# A helical minibinder for a Cloacibacterium DUF4348 protein

The target was a DUF4348 domain-containing protein from Cloacibacterium, and the sequence used may represent a single domain of it. The site spanned several strands and their neighbouring loops, including the end of the chain. The binder was a 72-residue minibinder with three helices.

Target sequence: MKIILPIFILIIFSNCQDQKIENNFNPQENQVLTVEEDFNAFFEKFKKDSVFQKQRVVFPLKVRIFNTDNLKTEENSLEEKNYEFLKIDENEVSIEKKISKDSVKIILKGKDNGIYIETQFLKDNGIWKLESYNDQST

Starting binder: MITRKELFVRNFLDFAKKNPDLTPEEVFDLYTEKRKKAKKLIGPSGFARKQAEKQDEKYRKPAIDALKKARQ

In silico complex, binder last:
Amino acid sequence: MKIILPIFILIIFSNCQDQKIENNFNPQENQVLTVEEDFNAFFEKFKKDSVFQKQRVVFPLKVRIFNTDNLKTEENSLEEKNYEFLKIDENEVSIEKKISKDSVKIILKGKDNGIYIETQFLKDNGIWKLESYNDQST
Amino acid sequence: MITRKELFVRNFLDFAKKNPDLTPEEVFDLYTEKRKKAKKLIGPSGFARKQAEKQDEKYRKPAIDALKKARQ
């Protein structure tokens, strides 16, 4: 008789509502899902959702910024605790995409104001992450 | 090879052509305010925004002087 079974908890089921589902044989569906995230769908969510954006940054984030005091471009690491939401307002910048198989460079260009920023995204294990930020603005 | 100062001034003079009725100081203040608004997109680092503000301060005088000279 198969009913012996303190089975299914999972869903908490338990008990209070009509589900004896006290049972659970636990068949394992061993399904390895290959996640291949579309960059354009990723990037639309990345632009709009500050929590999601931060979750998709590689920390420490590689940051290249010109140091005006030293007149040199410096490479620094930005830790998660210091990361601020990257606001991409298309009324203020144009977006150019350079797409490769596992790499996308997003170029943000200001309108008549010398702003030029490169962001590099890499796909790792099927999902996209921001890997570096390079401010070449003048 | 163009220097950063020369490139900054050139970009400012190009912007100023669209604002002929403003004084050079007014054009520069407008230019840097527009840059500040757009550079909110520089997140993710407050250091980057500080460097941009320092650059605007550093080149203010040569930019304004260049516009005055161009308008003579």

All structures and effects on binding described here were computed predictions, and none was measured. At each step, one substitution was made in the binder and compared with the best design so far.

## Helix 3 and the target's Thr68

In step 1, Lys58Tyr increased the binder's predicted affinity over the starting design. The binder's lysine, in helix 3, had rested against the target's Thr68, whereas the tyrosine lay against the target's Leu71. An aromatic ring offers a broad surface to a leucine, which probably suited this spot better than a flexible, charged chain. Tyr58 was carried forward.

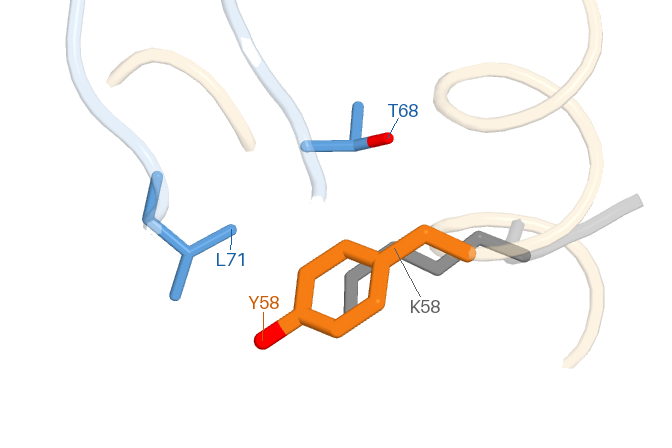
Lys58Tyr beside the target's Thr68 and Leu71, with the old side chain in gray, the new one in orange and target residues in blue. The close-ups each come from a single predicted structure, whose polar contacts are dashed; the description keeps to bonds found in a majority of the models.

## Helix 2 and the target's loops

In step 2, Leu41Gln was predicted to weaken binding greatly. Leu41, in helix 2, had only grazed the target's Lys87, Ile88, Asp89 and Glu92. The glutamine variant formed a backbone-to-backbone hydrogen bond with Lys87, and the binder's Phe8 reached the target's Thr138, but neighbouring Ile42 lost the target's Val93. These small shifts did not clearly explain so large a penalty.

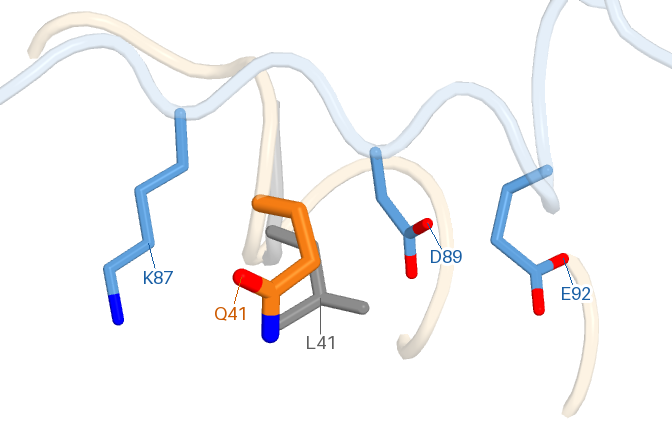
Leu41Gln with the target's Lys87, Asp89 and Glu92.

Leu41Asn, in step 3, strongly destabilized the modelled complex. Asparagine made the same backbone bond and also leaned on the target's Lys87. Despite some gains elsewhere, the binder's Ile42 again left Val93, and its Lys39 lost a hydrogen bond to the target's Ser137. Both amides may have unsettled how helix 2 sat in this design, so Leu41 stayed.

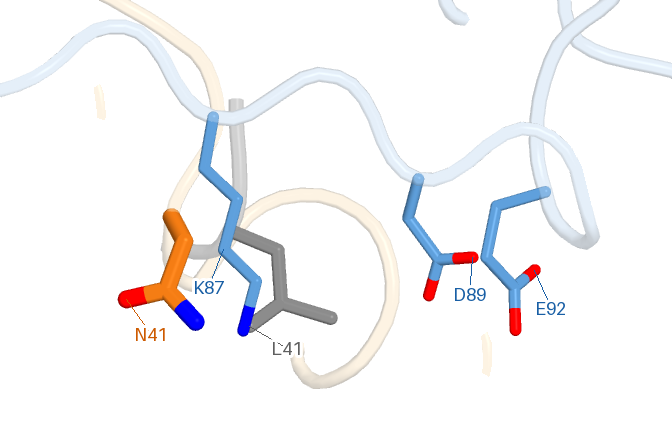
Leu41Asn with the target's Lys87, Asp89 and Glu92.

The Arg35His variant of step 4 behaved as a poorer binder in the prediction. Like the arginine, histidine at this helix 2 position touched the target's Asn113 and hydrogen-bonded to its backbone. Helix 1 picked up contacts, but hydrogen bonds from the binder's Asn11 to the target's Thr138 and from Lys39 to Ser137 disappeared. The shorter side chain may have required a less favourable fit against the target. Arg35 was retained.

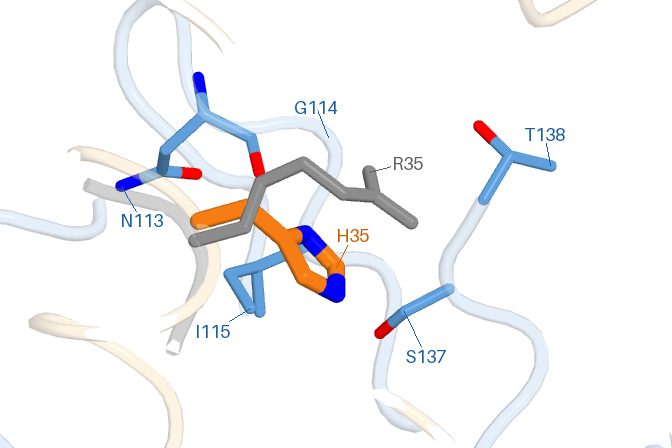
Arg35His among the target's Asn113, Gly114, Ile115, Ser137 and Thr138.

In step 5, the model indicated that Ala38Gly weakened the interface severely. The alanine, also in helix 2, had brushed the target's Glu92, Asn113 and Ile115, and glycine kept only a faint contact with Ile115. The binder's Lys39 lost its bond to Ser137, and its Gln51 left the target's Asn67. Glycine removes nonpolar surface and makes a helix more flexible, and either effect could have contributed.

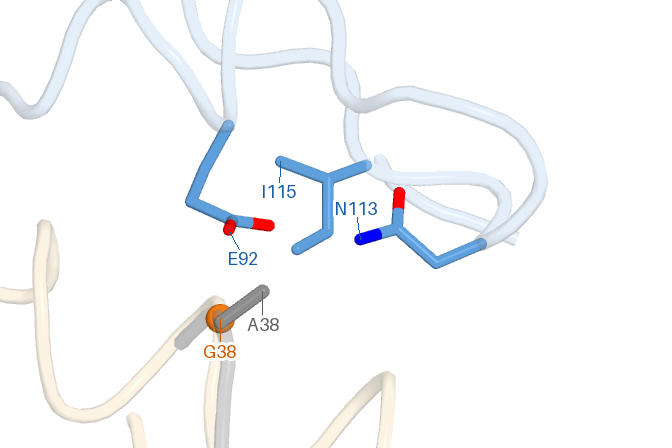
Ala38Gly near the target's Glu92, Asn113 and Ile115.

With Ala38Leu in step 6, the binder was expected to grip the target far more tightly. Where alanine had hardly reached the surface, leucine nestled against the target's Val93 and Ile115, apparently filling a hydrophobic gap. Around it, the binder's Arg35 shifted its packing from Asn113 to Ile115, Tyr31 gained a hydrogen bond to the Asn113 backbone, and Phe8 met Thr138.

The Ile42 contact with Val93 and the Lys39 bond to Ser137 were lost here too, so neither loss was in itself a sign of weaker predicted binding. The design with Leu38 and Tyr58 became the best so far.

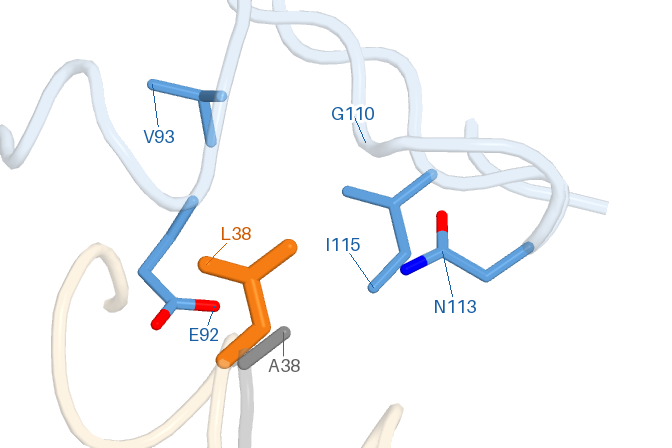
Ala38Leu with the target's Glu92, Val93, Gly110, Asn113 and Ile115.

## Contacts across the three helices

Predicted affinity decreased with Phe15Leu in step 7. The phenylalanine in helix 1 had made marginal contact with the target's Asp112, and leucine made no lasting contact at all, although the binder's Arg35 regained its packing against Asn113. So light a contact hardly accounted for the result. The ring may also have supported the binder's own fold, and it was kept.

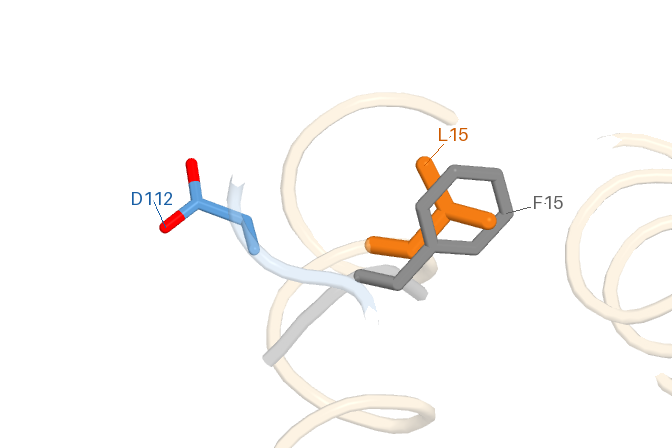
Phe15Leu and the target's Asp112.

Step 8 applied Leu41Gln to the design containing Leu38, and it was predicted to leave binding about the same. Leucine and glutamine both made the backbone bond to the target's Lys87, and only leucine's packing against that residue was lost. The substitution had been very costly in step 2, which suggested that Leu38 now steadied helix 2 enough to make position 41 less important. With no gain on offer, Leu41 remained.

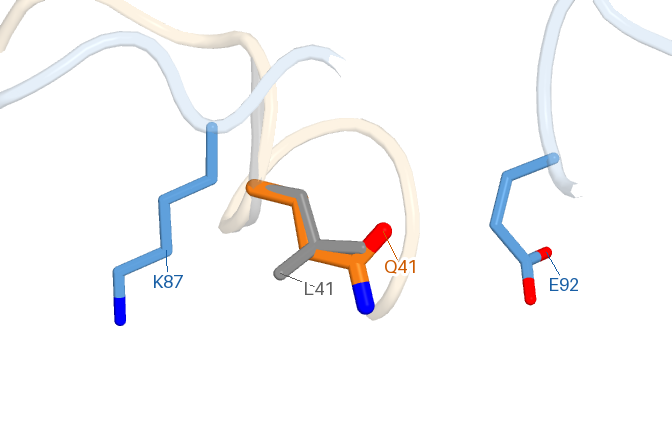
Leu41Gln in the Leu38 design, with the target's Lys87 and Glu92.

Lys50Glu, in step 9, left the computed stability of the complex essentially unchanged. Neither residue at this helix 3 position had a persistent contact with the target, which probably explained why reversing the charge was tolerated. The binder's Lys54 lost its salt bridge to the target's Asp69, while its Arg4 gained contact with Thr138. The substitution was not adopted.

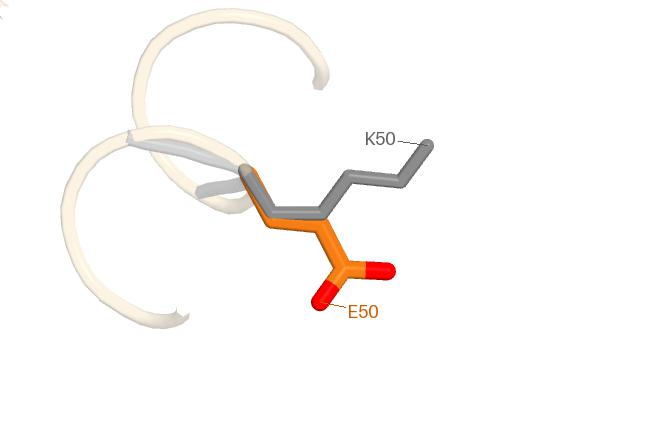
Lys50Glu, with no target residue close enough to be drawn.

In step 10, the Leu7Lys variant was predicted to bind about as well as the best design so far. Both side chains, in helix 1, lay against the target's terminal Thr138, and the binder's Arg4 joined them in the variant. The hydrocarbon stretch of a lysine can plausibly replace leucine in such a contact while leaving its charge in water. Leu7 stayed.

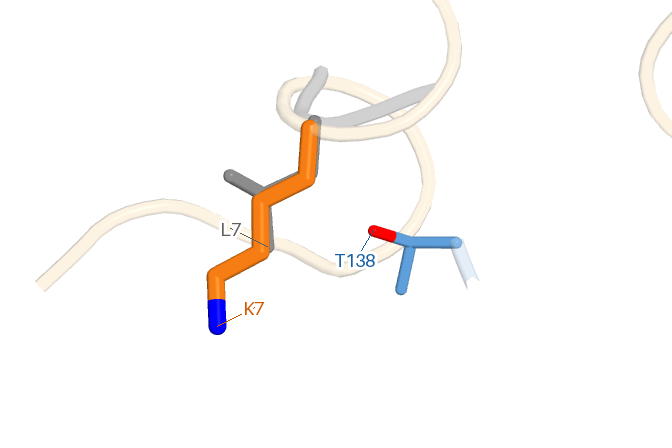
Leu7Lys beside the target's Thr138.

According to the model, Tyr31Phe in step 11 left the strength of the interface intact. Removing the hydroxyl from this helix 2 residue ended its hydrogen bond to the backbone of the target's Asn113, but the ring still rested on that residue. The binder's Arg4 and Asn11 gained contacts with Thr138. The hydroxyl's bond thus seemed either minor or easily offset, and the substitution was not carried forward.

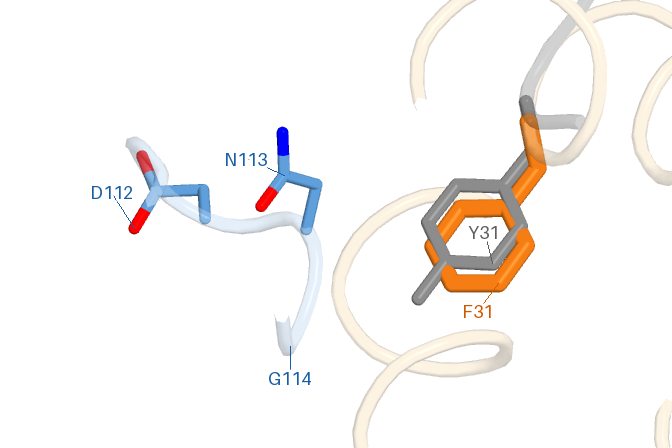
Tyr31Phe next to the target's Asp112, Asn113 and Gly114.

After Lys18Arg in step 12, the binder was expected to hold the target about as tightly as before. The lysine in helix 1 had formed a salt bridge with the target's Asp112, which arginine only skimmed. The bridge may have been worth little, or a nearby positive charge may have sufficed. Lys18 was left in place.

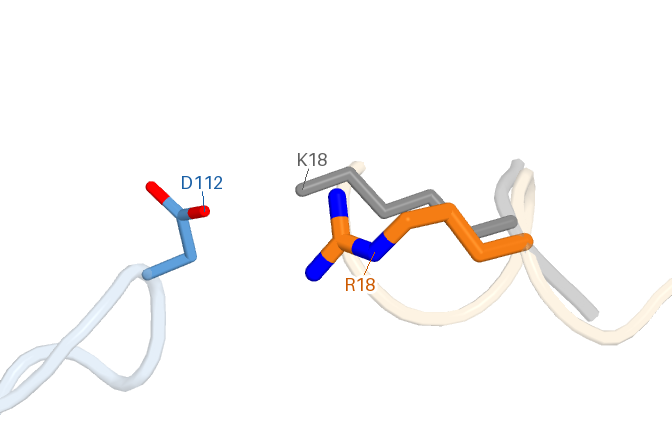
Lys18Arg and the target's Asp112.

Predicted affinity was maintained with Arg49Gln in step 13. The arginine in helix 3 had paired with the target's Glu84, and the neutral glutamine had no regular partner on the target. Surface salt bridges often contribute little because water solvates the separated charges well, which may have applied here. The best design so far kept Arg49.

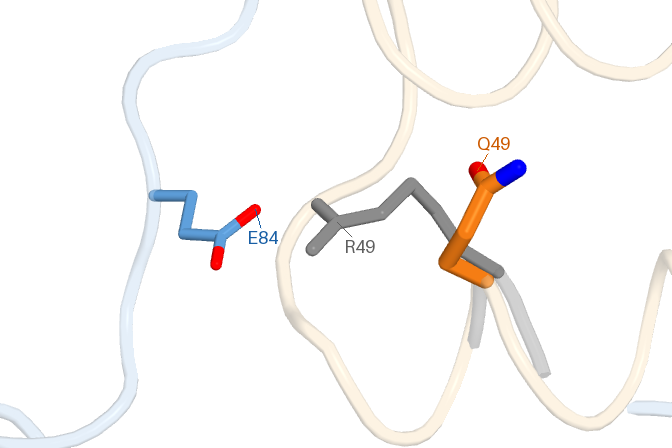
Arg49Gln and the target's Glu84.

## Around the target's Ile115 and C terminus

In step 14, Lys39Glu was predicted to weaken binding sharply. The lysine in helix 2 had run along the target's Ile115 and Ile117 and formed a salt bridge with Asp135. Glutamate held none of these contacts. Despite a few gains elsewhere, the binder's Arg35 also left Ile115, Tyr31 lost its bond to Asn113, and Leu7 left Thr138.

The lysine had probably done two jobs, covering hydrophobic surface with its stem and meeting an acid with its tip. A shorter, negative side chain would cover less and repel Asp135, although this step could not separate the two effects. Lys39 was retained.

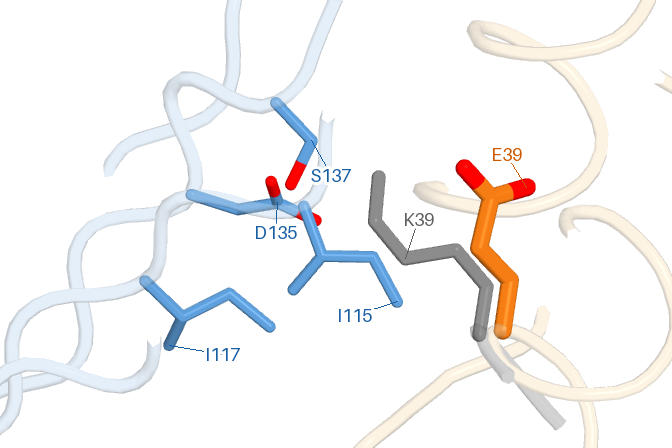
Lys39Glu with the target's Ile115, Ile117, Asp135 and Ser137.

Arg4Lys, in step 15, made no appreciable difference to the stability of the modelled complex. Lysine preserved this helix 1 residue's contact with the target's Phe66 but dropped the arginine's hydrogen bond to the Ser137 backbone. That bond appeared dispensable as long as a long, basic side chain remained. Arg4 stayed.

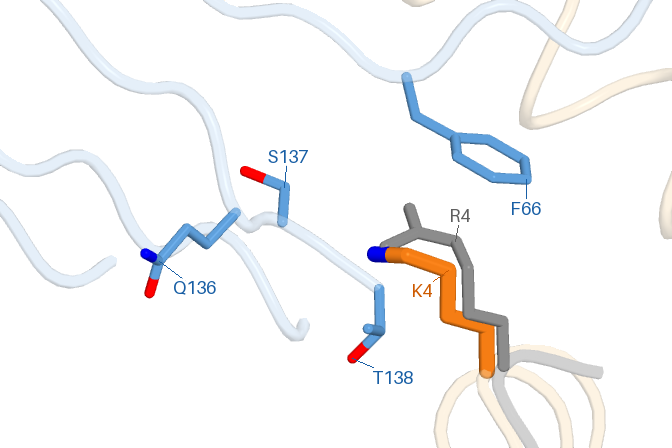
Arg4Lys with the target's Phe66, Gln136, Ser137 and Thr138.

Step 16 introduced Arg35His into the Leu38 design, and the variant behaved as a much poorer binder in the prediction. Here the arginine had hydrogen-bonded to the backbones of the target's Asn113 and Thr138 while lying against Ile115. Histidine kept only the Ile115 contact. The binder's Leu38 also lost Val93, and Tyr31 and Leu7 lost contacts, which new ones from Arg4 and Lys34 evidently did not offset.

Histidine had now lowered predicted binding in both backgrounds. Arginine's reach and its several hydrogen-bond donors probably helped to seat helix 2, and it was kept.

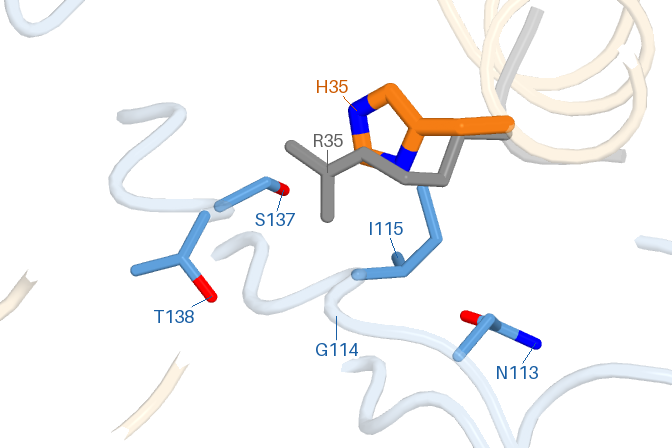
Arg35His in the Leu38 design, among the target's Asn113, Gly114, Ile115, Ser137 and Thr138.

## Helix 2 beside the target's Glu92

In step 17, the model showed Leu41Met leaving the interface about as strong as before. Methionine preserved the backbone bond to the target's Lys87 and moved its side-chain contact from Lys87 to Glu92. As in step 8, the position seemed tolerant with Leu38 present, perhaps because a backbone bond needs no particular side chain. Leu41 was not replaced.

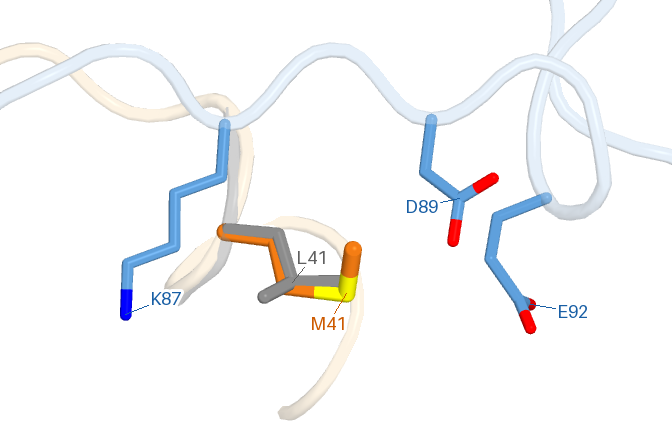
Leu41Met with the target's Lys87, Asp89 and Glu92.

With Leu38Tyr in step 18, the binder was expected to grip the target far more loosely. Tyrosine hydrogen-bonded to the target's Glu92 and touched Glu92, Asn113 and Ile115, but gave up leucine's contact with Val93. The binder's Arg35 and Lys39 both came away from Ile115, and Tyr31 lost its bond to Asn113, while helix 3 gained contacts near the target's Ile65.

The ring was probably too bulky for the space and displaced its neighbours. Taken with glycine and alanine, this suggested that the position needed enough nonpolar volume to fill the gap without crowding it. Leu38 stayed.

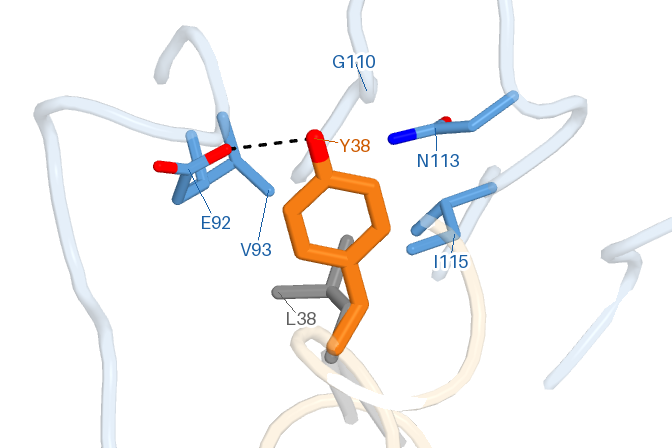
Leu38Tyr with the target's Glu92, Val93, Gly110, Asn113 and Ile115.

## The complete interface

The best design overall was the one from step 6, carrying Ala38Leu and Lys58Tyr. It was predicted to bind far better than the starting design, and its interface was modelled with confidence.

Final binder: MITRKELFVRNFLDFAKKNPDLTPEEVFDLYTEKRKKLKKLIGPSGFARKQAEKQDEYYRKPAIDALKKARQ

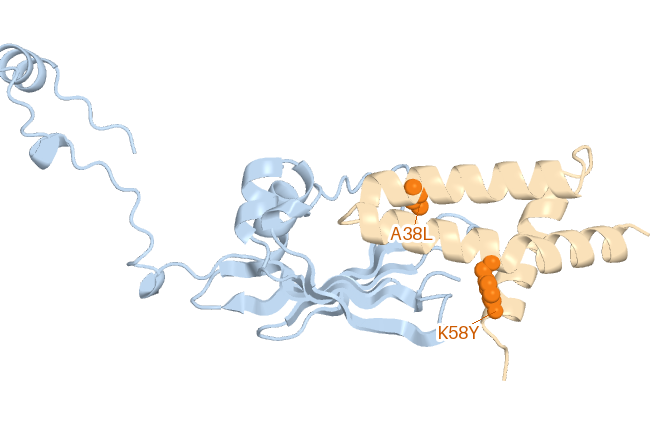
The final complex, with the target in pale blue, the binder in pale orange and the substituted side chains, Leu38 and Tyr58, as orange spheres.

The predictions favoured a binder whose helix 2 closely covered the surface around the target's Ile115. They preferred a medium-sized aliphatic residue, leucine, at binder position 38 against Val93 and Ile115. Position 39 suited a long, positive side chain crossing Ile115 and Ile117 to Asp135, and position 35 suited an arginine reaching the Asn113 and Thr138 backbones. Farther out, tyrosine was favoured over lysine at 58, beside the target's Leu71, and phenylalanine over leucine at 15. The binder's Ile42 and Pro44 also contributed packing and backbone bonds, but were never varied.

Binder positions 4, 7, 18, 31, 49 and 50 each tolerated the one alternative tried, even when a hydrogen bond or salt bridge was lost. The predictions argued against glycine or tyrosine at 38, glutamate at 39 and histidine at 35. They also disfavoured amides at 41 while position 38 was alanine, whereas with Leu38 in place, leucine, glutamine and methionine at 41 were predicted to bind about equally well.